Interviewer: The target is an Immunity MXAN-0049 protein domain-containing protein from Gammaproteobacteria, and the binder is a nanobody. Residues are numbered sequentially along each chain as shown.
Target sequence: MPQNEYYIIERDDNDNYPLFAWDEPSGNFGLGRPIEIQGAVRLCLREPISPNFEWADFHKLPAPVFSQRIANMLTQMDIYGVQLVPAKVRNTKEAPSVEPHDYWFMHVWNRISCLDKELSKLDIGKKGRIWGIKKLVLDDEKLEQIELPERLIFNVAESTRILLIHESIKEAIMSVNPAGCRFFRVSEWNDDATFS
Starting nanobody: QVQLQESGGGLVQPGGSLRLSCAASGSGIIFRILGWYRQAPGKQRELVAAIYYSGRPDYADSVKGRFTISRDNAKNTVYLQMNSLKPEDTAVYYCTAIVFTNTDLYWGQGTQVTVSS

In silico complex, binder last:
């Protein structure tokens, strides 16, 4: 069953890993298509910032942002539907002359319609928008219609905040022993994992 | 959309107490972090206190031990109990929120706190 091969990456709930935020207008990353890369995006640390904070290898928001170690791995794999964009992350508590930290912003434009609406347990609003997911089930028949190289990383078209990562990519990321991320198998994930 | 409504500001004598409240609302929105910033005349806005969904607080050094932040997740309301107030605590206090789906910082309209004899 292909859905058993997929994971969702979540941030590690550690006060020493502050949130990343946009330090500029966010641009056109939400349109589900490739972009022309015209330099680094600017991000910053969102308060609160622990005096003992650490530069983690992964941040989930505002989009998946990876350290150079992870980005090197992902670049070598030439993953379909993904663009790695340079990111500069500044600590807003430091003087402007301090150089920002180098990261890589992952733009995911690959979107696959693979939600099983009958077997999933969803909170749906009046306009049909999915507000919450208590149980996520994927449609294995739809996944099988797509060759593996084209479904290594993608957003679920029916709820694009859900990023699915194939186990081969999860294993590659974990091979560098990263700080700041947790992986959940689809069968073990729901919105509570995001809150923890 | 996210809406933040502060209450509880006012005039108080040094050594006195105030309790600020902020109701956060938004259809289908879960608030990761609720908090308070303040801006004194001629100064930059600064974080005073923040509280995670779990109830874990974080305080600026200048208020630690005097201020207590708390939240009621059922009501999406954050409170700031301010004790042993000093003239340097005089500022406009802003309720803030960060939601789970992004890291944008949302702001209330602000409430004035004045500590003066």
């Amino acid at each position: 069953m292909p859905q058993n091969e997929y994971y969702i990456i979540e941030r590690d709930d550690n006060d020493n890993y502050p949130l990343f935020a946009w330090d500029e207008p966010s641009g056109n990353f939400g349109l589900g298509r490739p972009i022309e890369i015209q330099g680094a995006v600017r991000l910053c640390l969102r308060e609160p910032i622990s005096p003992n904070f650490e530069w983690a290898d992964f941040h989930k928001l505002p989009a998946p942002v990876f350290s150079q170690r992870i980005a090197n791995m992902l670049t070598q794999m030439d993953i379909y539907g993904v663009q790695l964009v340079p990111a500069k992350v500044r600590n807003t508590k430091e003087a402007p002359s301090v150089e920002p930290h180098d990261y890589w912003f992952m733009h995911v434009w690959n979107r696959i319609s693979c939600l099983d609406k009958e077997l999933s347990k969803l909170d749906i609003g009046k306009k049909g928008r999915i507000w919450g997911i208590k149980k996520l089930v994927l449609d294995d028949e739809k996944l099988e219609q797509i060759e593996l190289p084209e479904r290594l990383i993608f957003n679920v078209a029916e709820s694009t905040r859900i990023l699915l990562i194939h186990e081969s990519i999860k294993e590659a990321i974990m091979s560098v022993n990263p700080a700041g991320c947790r992986f959940f198998r689809v069968s073990e994930w729901n919105d509570d994992a995001t809150f923890s | 959309q996210v809406q933040l409504q502060e209450s509880g500001g006012g005039l108080v004598q040094p050594g006195g107490s105030l309790r600020l409240s902020c109701a956060a609302s938004g259809s289908g929105i879960i608030f990761r972090i609720l908090g308070w910033y303040r801006q004194a005349p001629g100064k930059q806005r600064e974080l005073v206190a923040a509280i995670y969904y779990s109830g874990r607080p974080d305080y600026a050094d200048s208020v630690k031990g005097r201020f207590t932040i708390s939240r009621d997740n059922a009501k999406n309301t954050v409170y700031l109990q301010m004790n042993s107030l000093k003239p340097e605590d005089t500022a406009v206090y802003y309720c803030t929120a960060i939601v789970f789906t992004n890291t944008d910082l949302y702001w209330g309209q602000g409430t004035q706190v004045t500590v003066s004899s």

Designer: Everything said here about structure or binding comes from a structure prediction model; none of it has been measured in a laboratory.

Interviewer: The first step pairs D58Y with V99P. Does that sacrifice binding strength?

Designer: D58 sits in CDR2, one of the binder's three variable loops, against the target's P48. V99, in CDR3, has no steady target contact. No, predicted strength improves, so this pair becomes the parent. Y58 still rests on P48, and P99 still touches nothing steadily. A plausible reason is that an aromatic ring suits a proline better than a charged aspartate does, but the two substitutions arrive together, so neither can claim the gain.

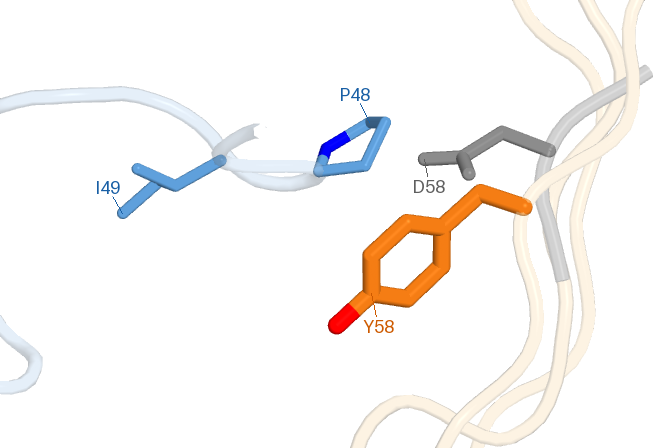
Close-up of D58Y near target residues P48 and I49, with the old side chain in gray, the new one in orange and the target's residues in blue. In every panel, a dashed line is a polar contact in that particular model; the discussion ignores those that don't recur across predictions.

Interviewer: Next is L105W, on that new parent. Does it make the binder bind the target better?

Designer: L105 is near the end of CDR3, packed on the target's R46. No, the model expects far worse binding, and the parent stays. W105 still packs on R46, but the whole pose shifts. Binder residue Y37 loses its hydrogen bond to E47 and its packing there, and T103 comes away from L19. Tryptophan is much bulkier than leucine, so it probably doesn't fit without pushing the binder out of place.

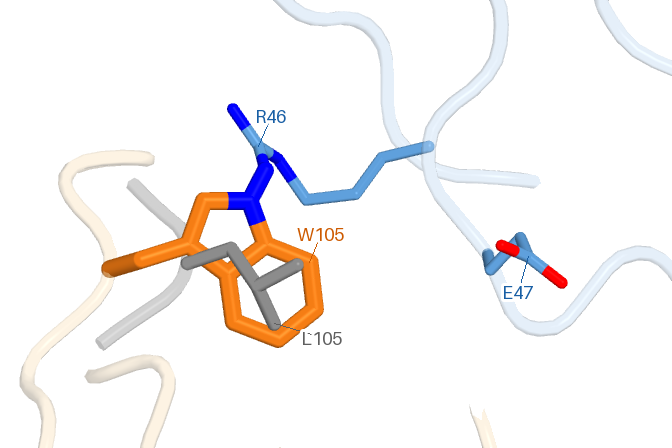
Close-up of L105W near target residues R46 and E47.

Interviewer: How is binding affected by I33M?

Designer: I33 belongs to CDR1 and packs on P48. The predicted effect is negative, so the parent is kept. M33 also reaches P48, and there are gains elsewhere: Y53 meets F195, R56 forms a salt bridge with D13, and T103 touches A21. Against that, Y37 loses its packing on E47, A50 loses P48, and Y52 loses D15. Perhaps the longer, more flexible methionine disturbs its neighbours around P48.

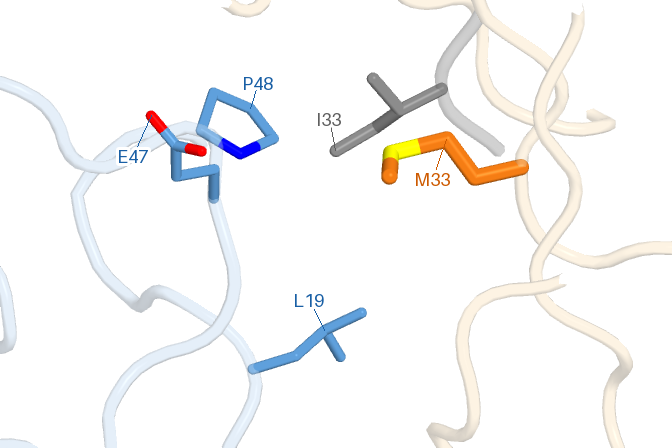
Close-up of I33M near target residues L19, E47 and P48.

Interviewer: Then Y52L comes with T101I. Does the pair compromise recognition of the target?

Designer: In the parent, Y52 in CDR2 packs on both D15 and P48, while T101 in CDR3 only grazes L61. Yes, recognition is predicted to be compromised, and the pair is dropped. L52 keeps D15 but loses P48, and I101 is as marginal as the threonine was. Y37's packing on E47 and I98's on L19 go too. Leucine lacks tyrosine's broad aromatic ring, which may explain the lost proline contact, though this step can't separate the two substitutions.

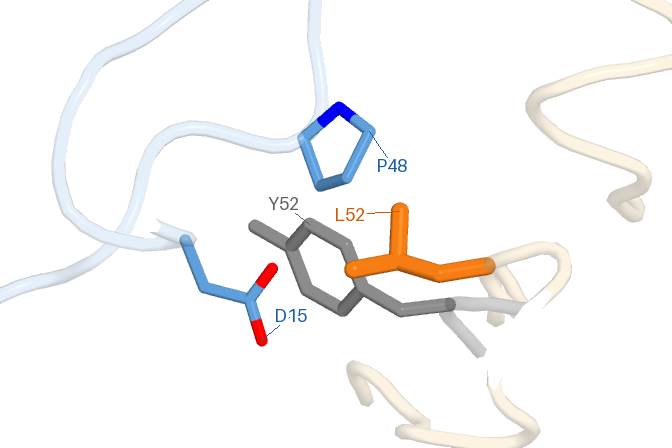
Close-up of Y52L near target residues D15 and P48.

Interviewer: Position 101 returns alone, as T101L. Can that be regarded as beneficial for engagement of the target?

Designer: The starting point is the same threonine, grazing L61. The substitution is predicted to be inconsequential, and the parent stays. L101 makes only slight contact with L61, R161 and T194. A side chain at the margin of the interface probably has little to give or lose.

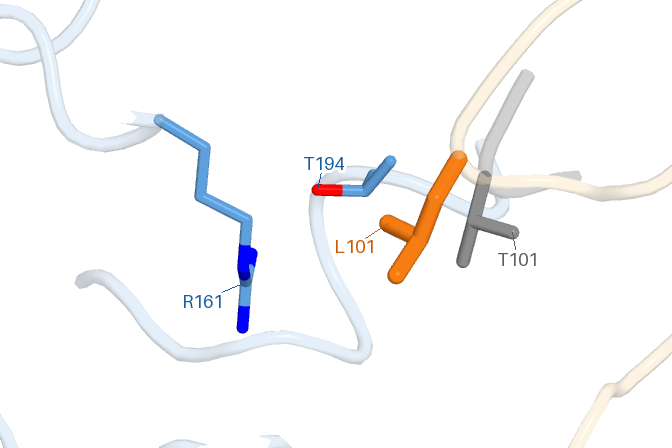
Close-up of T101L near target residues R161 and T194.

Interviewer: Categorise R56K: affinity-enhancing, affinity-reducing or affinity-neutral.

Designer: R56 is in CDR2, where it packs on D15 and forms a salt bridge with it. By prediction, R56K is affinity-enhancing, and it becomes the parent. The contacts don't say why. K56 still packs on D15 and keeps the positive charge, but the modelled salt bridge is gone, and so is Y37's packing on E47.

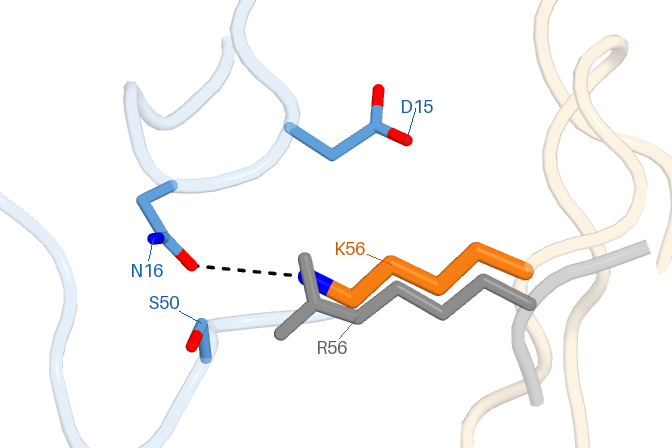
Close-up of R56K near target residues D15, N16 and S50.

Interviewer: Now I29L and R32Q, both in CDR1. Do they sacrifice binding strength?

Designer: I29 has no steady contact with the target. R32 packs on L19 but lies close to the target's R11, which carries the same charge. No, predicted strength is preserved, though with no gain the parent stands. L29 remains without a contact and Q32 still packs on L19. Y53 picks up F195 and T103 picks up A21, while I98 loses L19. Glutamine is long and polar like arginine, which may be enough here even without the charge.

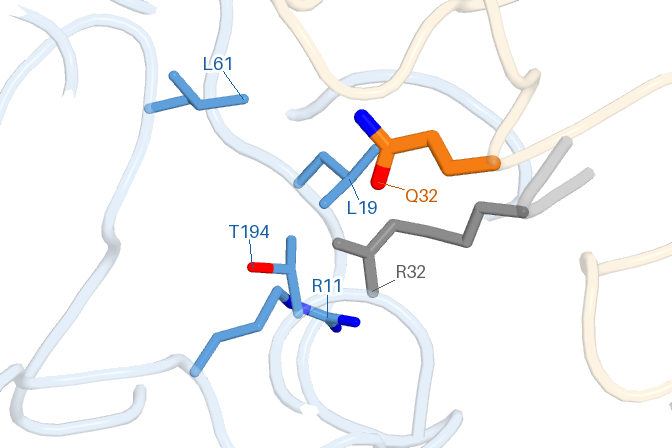
Close-up of R32Q near target residues R11, L19, L61 and T194.

Interviewer: G28S and R32S come next. Do they make the binder bind better?

Designer: G28, also in CDR1, touches nothing steadily in the parent; R32 is as just described. No, binding is predicted to be far worse, and the parent is unchanged. S32 hardly reaches L19, while S28 brushes D123 and W131, and Y53 gains F195. Serine is probably too short to replace arginine's packing, though G28S may share the blame.

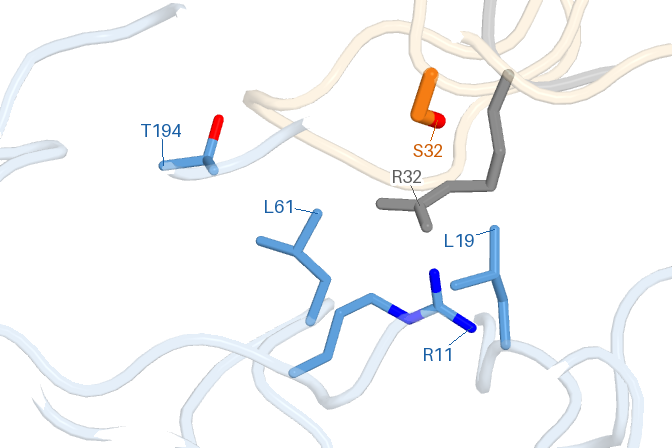
Close-up of R32S near target residues R11, L19, L61 and T194.

Interviewer: How is binding affected by S27I with T103D?

Designer: S27 in CDR1 has no steady contact. T103 in CDR3 is busy: its side chain hydrogen-bonds to the backbone of F20 and packs on F20 and L61, while its own backbone hydrogen-bonds to R46. The predicted effect is strongly negative, and the parent holds. D103 keeps the backbone bond to R46 and packs on P62, but the bond to F20 and the packing on F20 and L61 disappear. I27 still touches nothing; Y53 gains F195 and T101 gains D191. A charged aspartate is likely a poor match for a spot beside L61, although S27I is not ruled out as a contributor.

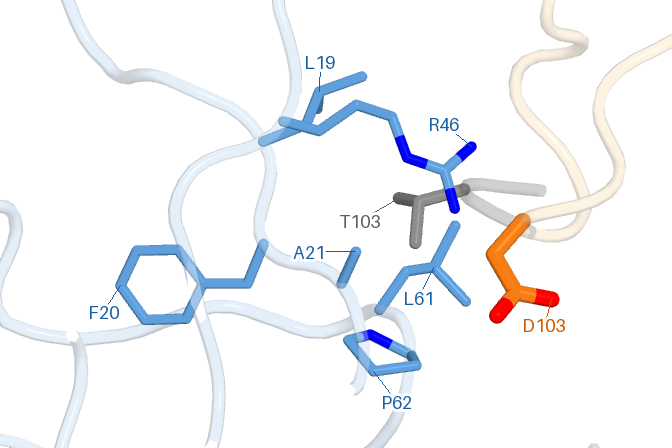
Close-up of T103D near target residues L19, F20, A21, R46, L61 and P62.

Interviewer: R32Y is a single substitution. Does it compromise recognition?

Designer: It replaces the arginine that packs on L19 beside R11. Yes, recognition is predicted to be badly compromised, so the parent stays. The contact list alone wouldn't suggest it: Y32 hydrogen-bonds to R11 and packs on both R11 and L19. Whatever the penalty is, these contacts don't reveal it.

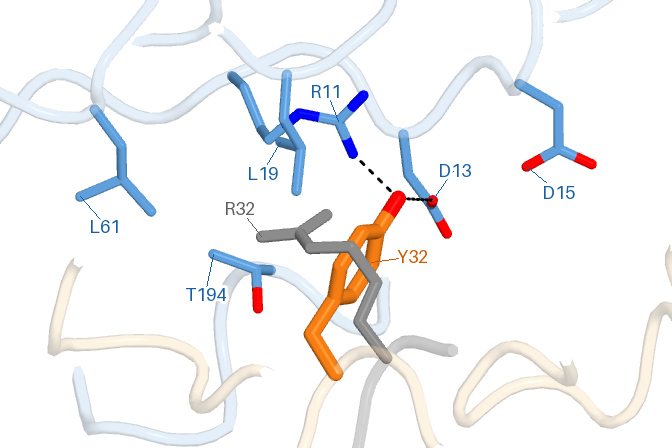
Close-up of R32Y near target residues R11, D13, D15, L19, L61 and T194.

Interviewer: And R32Q without I29L: is it beneficial for engagement?

Designer: The same arginine is replaced, now on its own. The prediction is that it is inconsequential, and the parent remains. Q32 packs on L19, with Y53 again gaining F195 and T103 gaining A21. This supports the earlier reading that a long polar side chain can stand in for arginine.

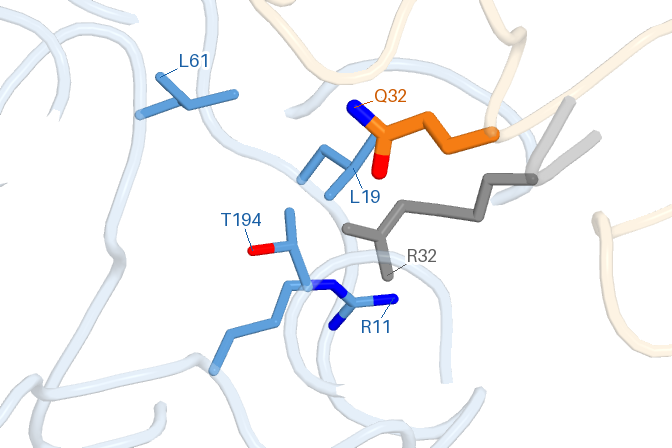
Close-up of R32Q, made alone, near target residues R11, L19, L61 and T194.

Interviewer: Categorise I30R with K56S: enhancing, reducing or neutral?

Designer: I30 is in CDR1, packed on F195. K56 is the lysine carried in the parent, packed on D15. The pair is predicted to be affinity-enhancing and becomes the parent. R30 still packs on F195, while S56 hardly touches D15. Arginine's long side chain can evidently cover the phenylalanine too, but which substitution brings the gain is unresolved.

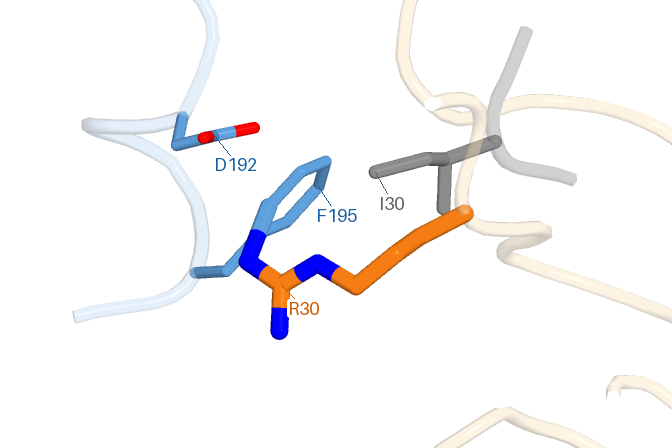
Close-up of I30R near target residues D192 and F195.

Interviewer: On that parent, R32Q is combined with S56K. Is binding strength sacrificed?

Designer: In this parent, R32 packs on L19 and also forms a salt bridge with D13, still near R11. S56 barely meets D15. No, predicted strength is preserved, and the parent is retained. Q32 keeps L19 but gives up the salt bridge, K56 adds little at D15, and S54 loses its hydrogen bond to D15. In return, Y37 packs on E47, Y53 on F195 and F100 on T194. Those gains may offset the losses.

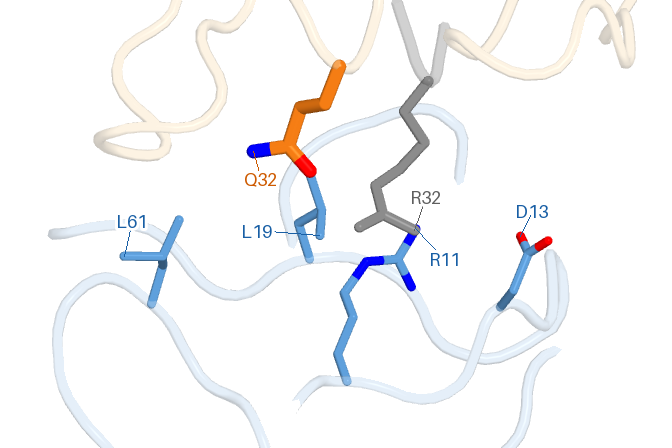
Close-up of R32Q, made alongside S56K, near target residues R11, D13, L19 and L61.

Interviewer: Do I33A and Y52F make the binder bind better?

Designer: I33 packs on P48; Y52 packs on P48 and D15. No, the model puts this pair far below the parent, which stays. F52 keeps both of its contacts and F100 gains T194, but A33 touches nothing. Alanine is probably too small to fill isoleucine's place, though the loss of tyrosine's hydroxyl could matter as well.

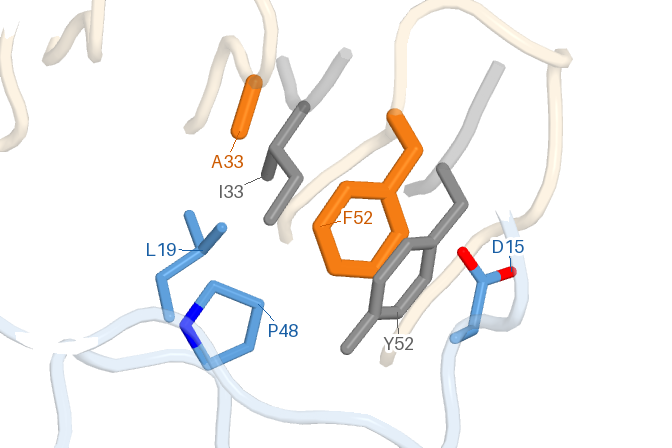
Close-up of Y52F and I33A near target residues D15, L19 and P48.

Interviewer: How is binding affected by Y52N with T103Y?

Designer: Y52 has the contacts just given. T103 hydrogen-bonds to F20's backbone through its side chain and to R46 through its own backbone, and packs on L61. The predicted effect is strongly negative, and the parent is kept. The model can't settle on a trustworthy pose, so there are no new contacts to interpret. Both substitutions change size sharply at contacting positions, which may be the trouble.

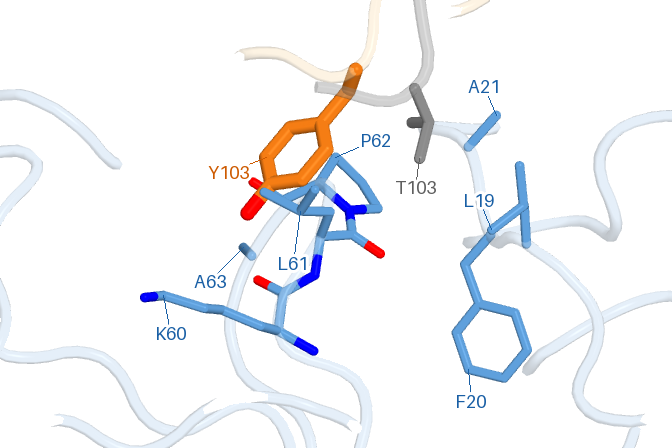
Close-up of T103Y, laid onto the earlier design's pose, near target residues L19, F20, A21, K60, L61, P62 and A63.

Interviewer: Does T103I compromise recognition?

Designer: The same threonine is replaced, this time alone. Yes, recognition is predicted to be compromised, and the parent stays. I103 keeps its backbone bond to R46 and packs on L61 and P62, and S27 gains W131. What goes is the side-chain hydrogen bond to F20, which isoleucine has no polar group to make.

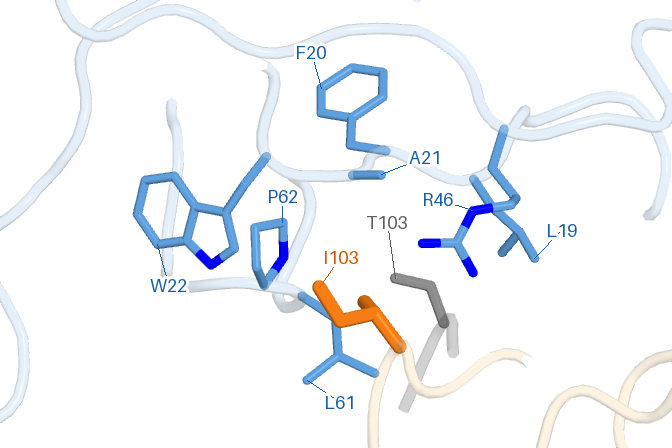
Close-up of T103I near target residues L19, F20, A21, W22, R46, L61 and P62.

Interviewer: Which design is the overall best?

Designer: The parent from the I30R and K56S step. It differs from the start by I30R, R56S, D58Y and V99P, and is predicted to bind far better.
Best design: QVQLQESGGGLVQPGGSLRLSCAASGSGIRFRILGWYRQAPGKQRELVAAIYYSGSPYYADSVKGRFTISRDNAKNTVYLQMNSLKPEDTAVYYCTAIPFTNTDLYWGQGTQVTVSS

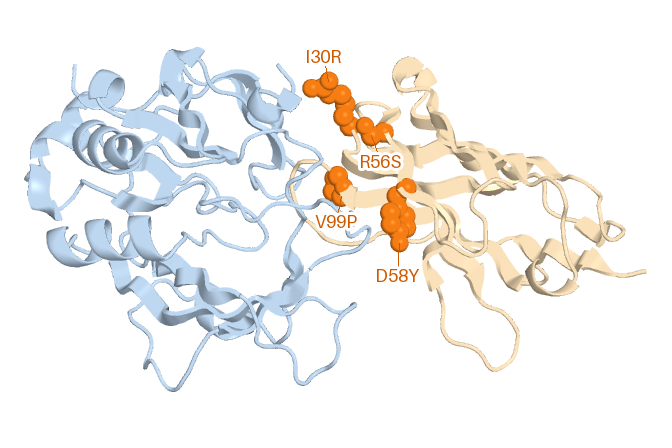
The whole final complex, with the target in pale blue, the binder in pale orange and the side chains that differ from the start as orange spheres.

Interviewer: So what does this target want from a binder?

Designer: The predictions favor keeping T103, whose small side chain can both hydrogen-bond to F20 and sit by L61. Isoleucine alone does worse there, and aspartate and tyrosine fail in pairs. Around P48, they favor isoleucine at 33, since methionine is worse and alanine fails alongside Y52F. They also favor tyrosine at 52, where every replacement tried sits in a losing pair, and probably tyrosine at 58, which arrives with V99P.

Position 32 needs reach and polarity: arginine or glutamine serves, tyrosine does not, and serine fails alongside G28S. Leucine is favored at 105, because tryptophan displaces the binder. Position 30 can carry arginine against F195, and 56 accepts lysine or serine, so a strong grip on D15 there seems unnecessary. Position 101 matters little, at least for leucine.

What to avoid is bulk at 105, a charge at 103, and shortened side chains at 32 and 33. New contacts are no guarantee either: R32Y gains them and is still predicted to bind far worse.